Designing a minibinder against the DUF1828 domain-containing protein of Lactococcus garvieae

The site on this DUF1828 domain-containing protein posed a mixed chemical problem: a strand offered backbone hydrogen bonds, but its charged side chains lay close to a hydrophobic surface built from helices and a loop. A binder had to accommodate both. All structures and binding outcomes here came from computation, not experiment.

Target sequence: MEKMMSHFVFELPIVEYFTISGIDDEHLEEYIYSKVRVLKDEQGEYYLSSLTLSVPLKAVRVDTQIHQVSRDTAESVQFQSISSLNSNEIAFLVNNLFSIINKMICDTTKIICGERIGPDFLLEKIIE

Starting binder, 63 residues: MSEFEKIGIDLNKSTPEEIEEVKEFLRKNYGLNVEKFKDELIIVFKREGNKLKVVAIAYRKLN

Structure prediction before any mutation:
């Protein structure tokens, strides 16, 4: 039932940090959150989507934060606004970030640990 | 369970006291330090097995 979102144009993601370290049995806390902000530059308004993830996985701990700029280019859209995003659009922006992070974790753990370690992070719905 | 677990909160309609309560809730329960809410949406997740679940949503529209 996922809506096609071809009117969003994405820039390349920016990795603020990406760290994989040995697991610490005494520090197993995790937090996962995303932000979507509206910012402005000389070209106009845009969305800045961010995902911060700190989780213990099987043999490693992952701490990462990535960002991605996007714009809604539909002709009916005059400005970018958080309130104009429906739940499917929000899920789309956030799932794009999870897809990037899933690939980064999978690729890196395959090299470091010899096996793919990582869940398939995917949101169903964000807002009912 | 926390009173913020399944809600979207419109911070544009919240009092300063309510906003500070939301900041404290996010800090205590999810480790988020939000100094200012601007035109932004914050979504907090928890892992349940192999799935991600949304456990909190907060947003503030400035315009």

Each trial was compared with the baseline, the best design up to that point. Mutations always refer to the binder.

Trial 1. Leu41Gln changed a first-strand residue that made a backbone hydrogen bond with target Val36 and packed against target Ile90. Predicted affinity held about level, and the baseline stayed. Glutamine kept both contacts, although binder Phe45 lost touch with target Val94. The backbone bond needed no particular side chain, and glutamine's methylenes probably supplied adequate packing.

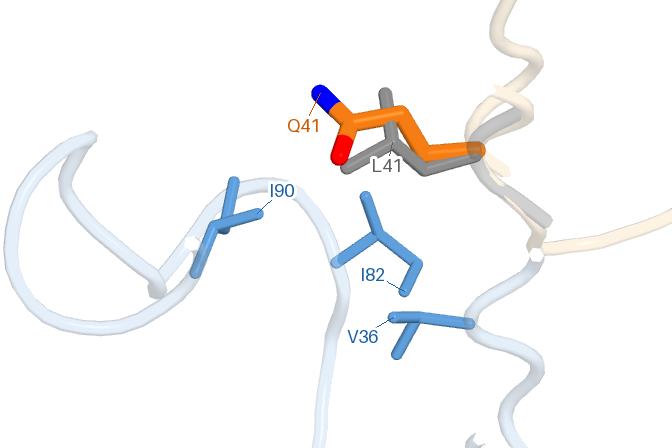
Leu41Gln beside target Val36, Ile82 and Ile90, with the old side chain gray, the new one orange and target residues blue. Here and below, any dashes link polar atoms that lie close in one sampled model; the description keeps to bonds found in a majority of the models.

Trial 2. Arg47Met replaced a first-strand arginine that lay against target Glu30 and Phe121, formed a salt bridge with Glu30 and hydrogen-bonded to the backbone of target Pro56. The variant scored about the same as the baseline and was not kept. It had no reliable pose, so methionine's contacts, and the reason for the tie, remained unknown.

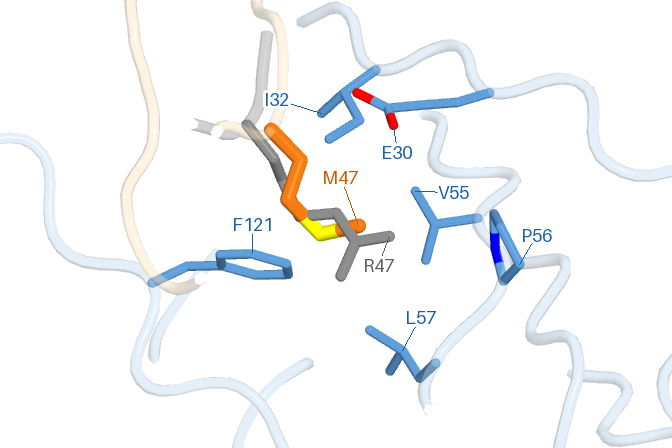
Arg47Met with target Glu30, Pro56, Leu57 and Phe121.

Trial 3. Lys36Glu and Leu52Val were made together. Lys36, in the first strand, had no consistent target contact, while Leu52, in the second, rested on target Phe98, Phe121 and Leu123. The modelled interaction got stronger, and the pair entered the baseline. In a shifted pose, Glu36 packed against target Lys40 and bonded to its backbone. Val52 retained leucine's partners and added a backbone bond to target Leu122. Binder Phe25 also reached target Ile14 and His67, and binder Leu26 reached target Leu48. Removing a positive charge near Lys40 or installing strand-favoring valine could have helped, but neither was tested alone.

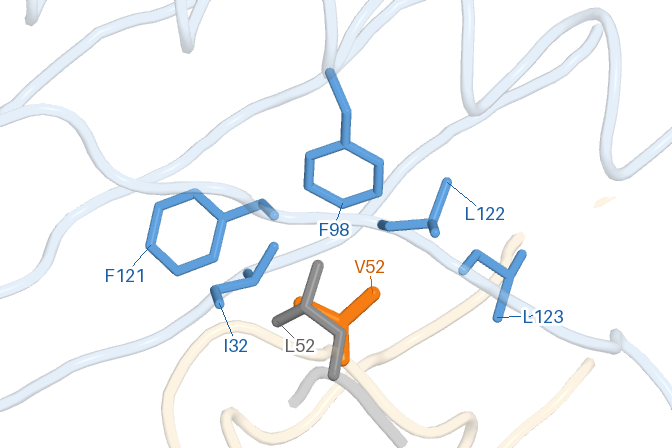
Leu52Val with target Phe98, Phe121, Leu122 and Leu123.

Trial 4. Phe45Val altered a first-strand residue that bonded to the backbone of target Ile32 and packed against target Ile32, Tyr33, Ser34, Val94, Phe98 and Leu123. Predicted affinity fell, so phenylalanine stayed. The pose moved, and valine held only the backbone bond and packing with Ile32. It was probably too short to fill the hydrophobic space the ring had occupied.

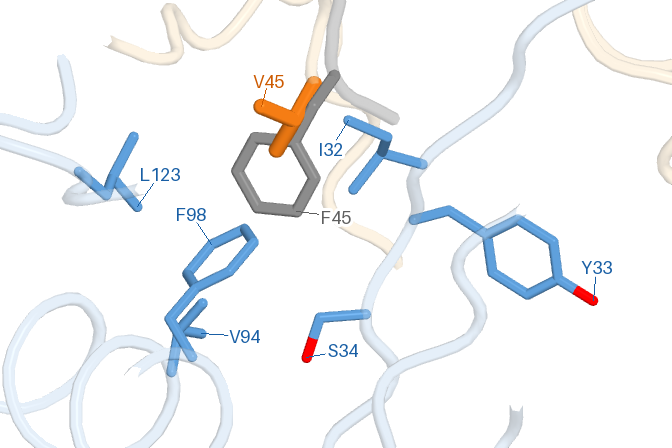
Phe45Val with target Ile32, Tyr33, Val94, Phe98 and Leu123.

Trial 5. Met1Ser changed the terminal residue, which had no stable target contact, and Val22Trp changed a second-helix residue that grazed target Arg37 and Leu48. This design was less likely to bind, by the model, and was dropped. The binder shifted, leaving Ser1 brushing target Ser83 and Trp22 without a steady partner. The bulky indole may have fitted poorly, though its effect could not be separated from serine's.

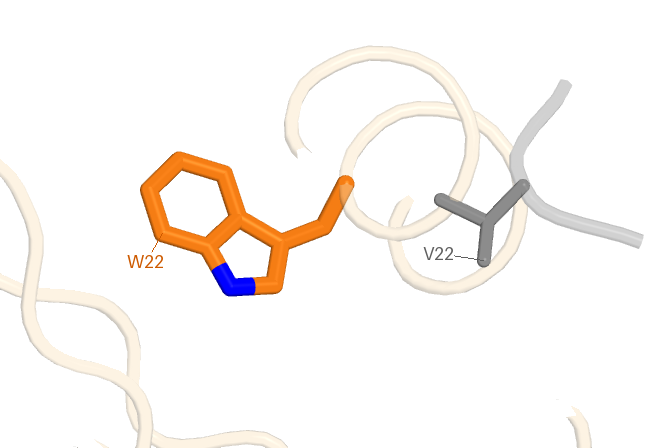
Val22Trp, with the old binder laid onto the new pose and no target residue near enough to draw.

Trial 6. Asn50Phe replaced a loop residue in light contact with target Asp120, Phe121 and Leu122. The mutation was predicted to diminish binding and was discarded. Phenylalanine packed against target Pro119 and Asp120 and made a backbone bond with Phe121, while the pose shifted and binder Phe25 and Leu26 lost their contacts. Asparagine often suits tight turns, so the new packing may have come at the expense of loop geometry.

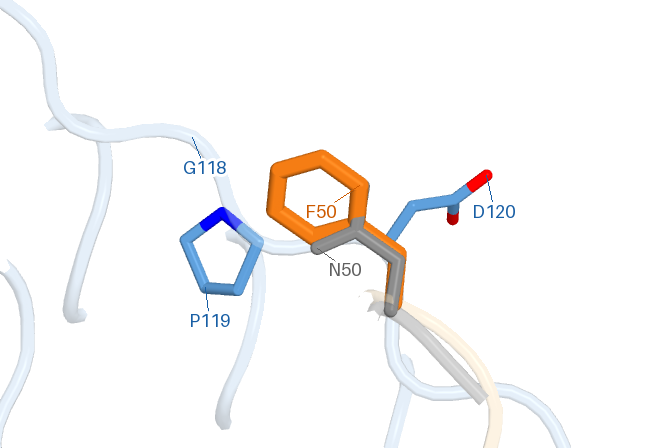
Asn50Phe with target Gly118, Pro119 and Asp120.

Trial 7. Ile42Tyr and Val52Tyr put an aromatic ring in each strand. Ile42 had leaned on target Lys35, and Val52 had packed against target Phe98, Phe121 and Leu123 while bonding to the backbone of target Leu122. The pair scored far below the baseline and was rejected. No dependable pose emerged. Tyrosine may have crowded a space that accepted leucine and valine at position 52, but Tyr42 could also have been responsible.

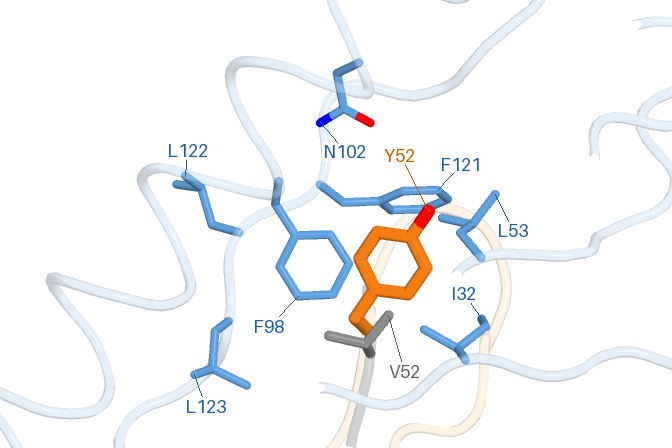
Val52Tyr with target Phe98, Asn102, Phe121 and Leu123.

Trial 8. Leu41Gln was tried again, now on a baseline in which leucine touched target Ile82 as well as Ile90 and bonded to the backbone of target Val36. The modelled interaction was essentially unchanged, and leucine remained. Glutamine kept Val36 and Ile90 but lost Ile82. As the pose shifted, binder Asn50 engaged target Gly118 and Pro119, and binder Phe25 and Leu26 lost their contacts. Those helix contacts therefore seemed replaceable, making their loss an incomplete explanation for trial 6.

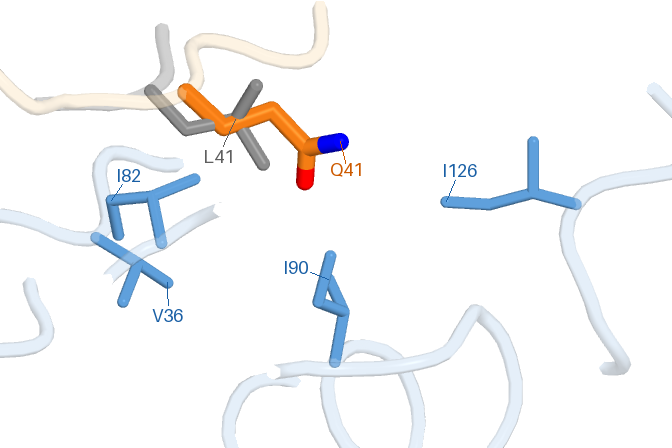
Leu41Gln with target Val36, Ile82, Ile90 and Ile126.

Trial 9. Val22Glu put an acid on the second helix, where valine had only skimmed target Arg37 and Leu48. Predicted affinity rose, and the mutation joined the baseline. Glu22 formed a salt bridge with Arg37, and binder Ile7 gained packing against target Tyr31 and Tyr33. The likely reason was charge complementarity: glutamate could pair with the arginine in a way that neither valine nor tryptophan could.

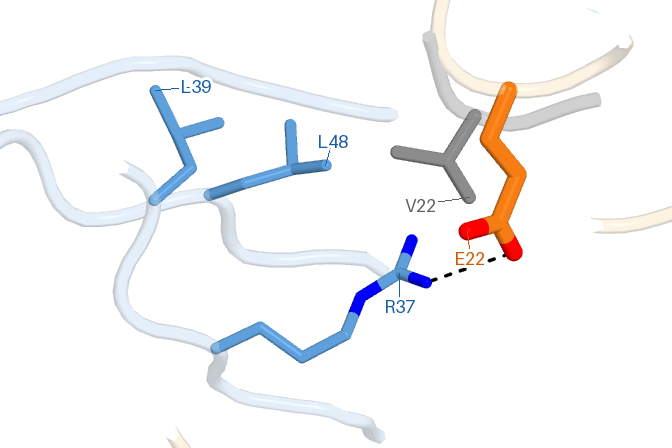
Val22Glu with target Arg37, Leu39 and Leu48.

Trial 10. Lys13Pro changed a loop residue that had no lasting contact with the target. The design was more likely to bind, by the model, and became the baseline. Proline made no steady contact either. However, binder Tyr30 gained a hydrogen bond to target Glu16 and packing against target His67, while binder Phe25 left target Ile14 and His67. Proline may have stiffened the loop and helped position the second helix, an indirect effect the contacts could not establish.

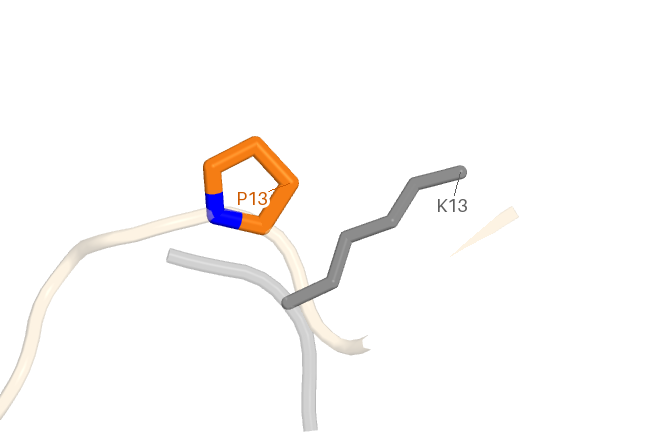
Lys13Pro, with no target residue close enough to be shown.

Trial 11. Val34Asn introduced an amide at a loop position that packed against target Leu39. Predicted affinity fell sharply, and valine was retained. Asparagine still touched Leu39, but binder Tyr30 lost target Glu16 and His67, and binder Ile7 lost target Tyr33. Placing a polar group against leucine probably carried a desolvation cost, though the contacts alone did not explain so large a drop.

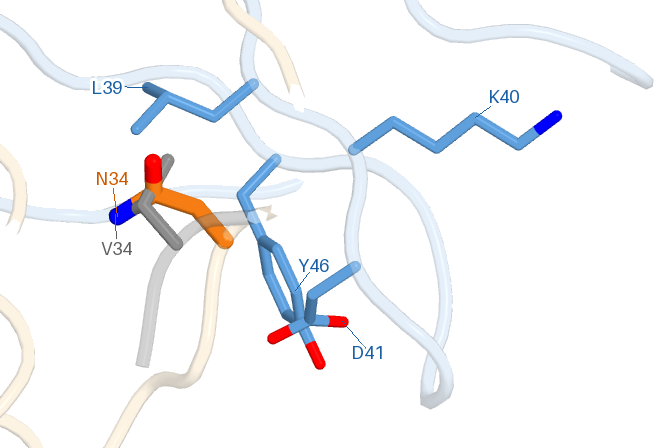
Val34Asn with target Leu39, Lys40, Asp41 and Tyr46.

Trial 12. Ile42Asp and Ile43Trp changed neighbors in the first strand. Ile42 had packed against target Lys35, and Ile43 had made a backbone bond with target Ser34. The modelled interaction got weaker, and neither was kept. Yet Asp42 formed a salt bridge with Lys35 and a hydrogen bond to target Tyr33, while Trp43 kept the backbone bond and reached target Ile90, Val94, Leu123 and Ile126. Binder Ile7 and Ile9 both lost Tyr33. That lost packing, or aspartate's poor strand propensity, may have outweighed the gains; neither mutation could be blamed individually.

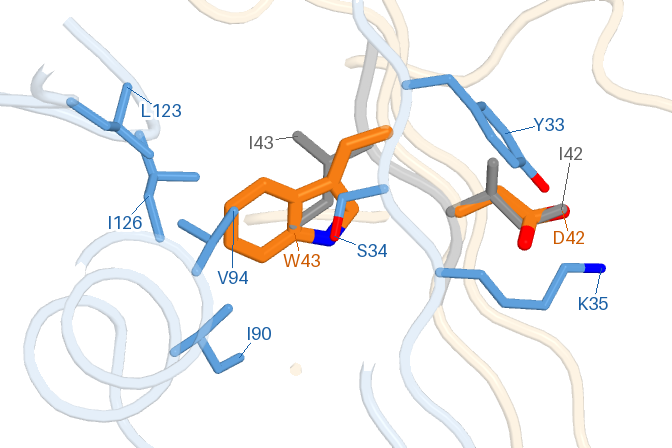
Ile42Asp and Ile43Trp with target Tyr33, Lys35, Ile90, Val94, Leu123 and Ile126.

Trial 13. Asn33His changed a loop residue that brushed target Lys40 and Asp41, and Phe37His changed a first-strand residue resting on target Leu39. Together they were predicted to diminish binding and were set aside. His33 only grazed Asp41, His37 still met Leu39, and binder Tyr30 lost its hydrogen bond to target Glu16. A more polar ring may have suited Leu39 less well, echoing trial 11, but the two mutations were not separated.

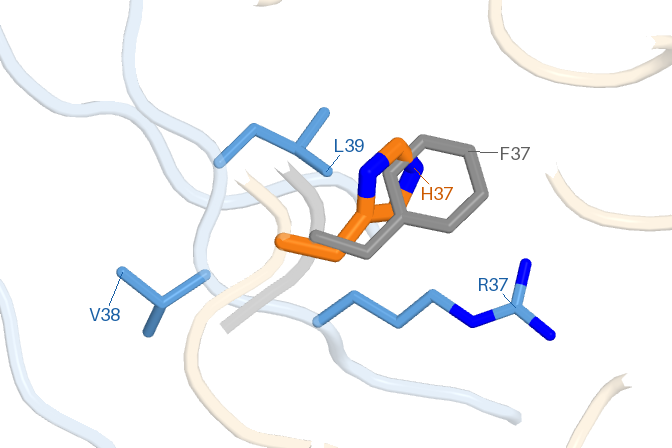
Phe37His with target Arg37, Val38 and Leu39.

Trial 14. Leu26Lys placed a positive charge on the second helix, where leucine packed against target Leu48. The variant scored on a par with the baseline, which stood. Lysine preserved that packing, presumably through its aliphatic stem, but lay near the like charge of target Arg37. A new salt bridge between binder Glu35 and target Lys40 may have offset any repulsion.

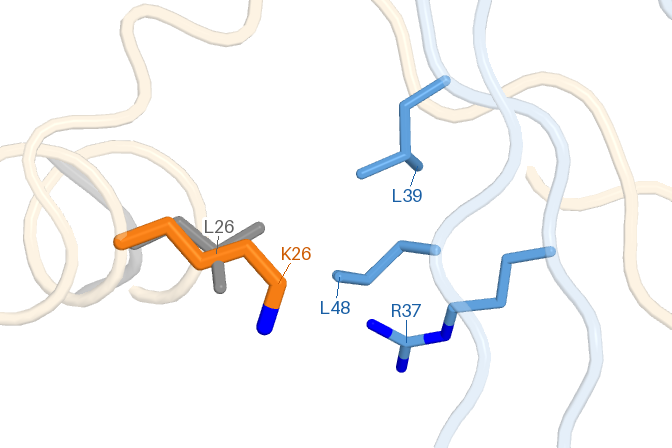
Leu26Lys with target Arg37, Leu39 and Leu48.

Trial 15. Glu35Gln neutralized a first-strand residue that bonded to the backbone of target Lys40 and lay against target Asp41 and Glu42, close to the latter's negative charge. Predicted affinity hardly moved, so glutamate stayed. Glutamine kept the bond and packing without the like-charge pairing, suggesting that the repulsion had cost little.

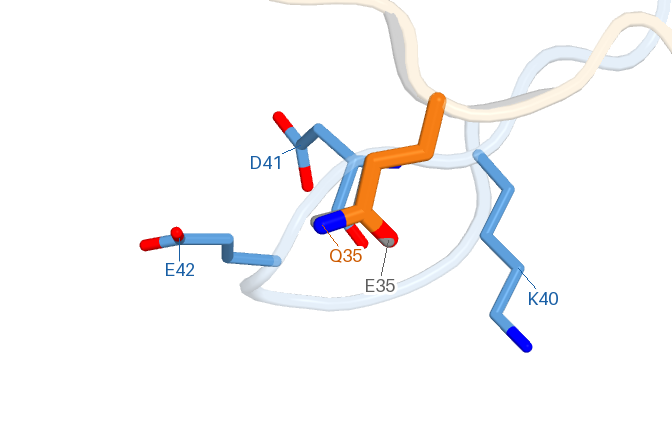
Glu35Gln with target Lys40, Asp41 and Glu42.

Trial 16. Leu26Met offered a more flexible side chain in place of the leucine against target Leu48. The design was about as likely to bind, by the model, and was not adopted. Methionine made only glancing contact with target Leu39 and Leu48. Taken with the lysine result, this suggested that close packing here contributed little.

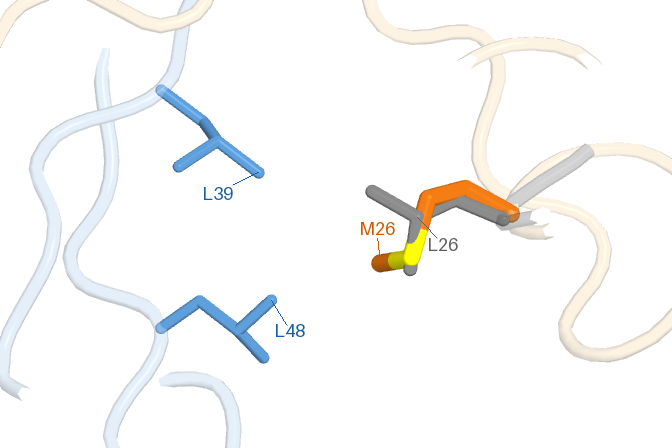
Leu26Met with target Leu39 and Leu48.

Trial 17. Val44Ala shortened a first-strand residue that lightly touched target Ile32 and Tyr33, and Leu62Val shortened a loop residue lying against target Arg37. The pair scored below the baseline and was not carried forward. Ala44 kept the light contacts, but Val62 had no steady partner, and binder Tyr30 lost its bond to target Glu16. Lost packing on Arg37 or a less stable strand could each have contributed.

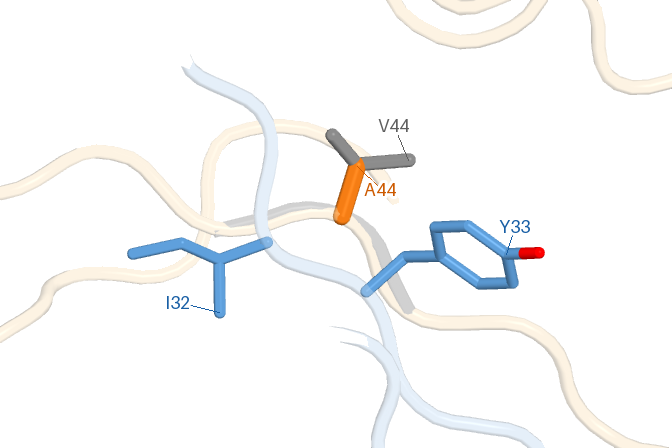
Val44Ala with target Ile32 and Tyr33.

The best design came from trial 10 and carried Lys13Pro, Val22Glu, Lys36Glu and Leu52Val. It scored far above the starting binder, with a confidently predicted interface.

Final sequence: MSEFEKIGIDLNPSTPEEIEEEKEFLRKNYGLNVEEFKDELIIVFKREGNKVKVVAIAYRKLN

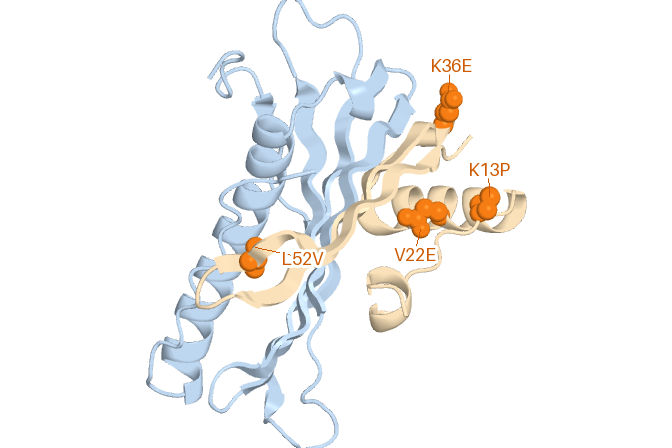
The final complex, with the target pale blue, the binder pale orange and side chains that differ from the start as orange spheres.

The predictions favored a binder whose first strand, across positions 35 to 45, paired with the target backbone from Ile32 to Lys40. They favored a large hydrophobic side chain such as binder Phe45 against target Val94, Phe98 and Leu123, and a compact aliphatic one such as binder Val52 beside target Phe121. Target Leu39 was best met by nonpolar residues, clearly at binder position 34 and more tentatively at 37. An acid at binder position 22 suited target Arg37, and proline at 13 helped without steady target contact. Binder Glu36 was supported only together with Val52. Binder positions 26, 35 and 41 tolerated the substitutions tried.

The predictions argued against shrinking binder Phe45, making position 34 polar or putting phenylalanine at 50. Bulky aromatics at binder positions 22, 42, 43 and 52 also appeared only in designs that scored lower, though always alongside another mutation. Extra contacts alone did not ensure stronger predicted binding.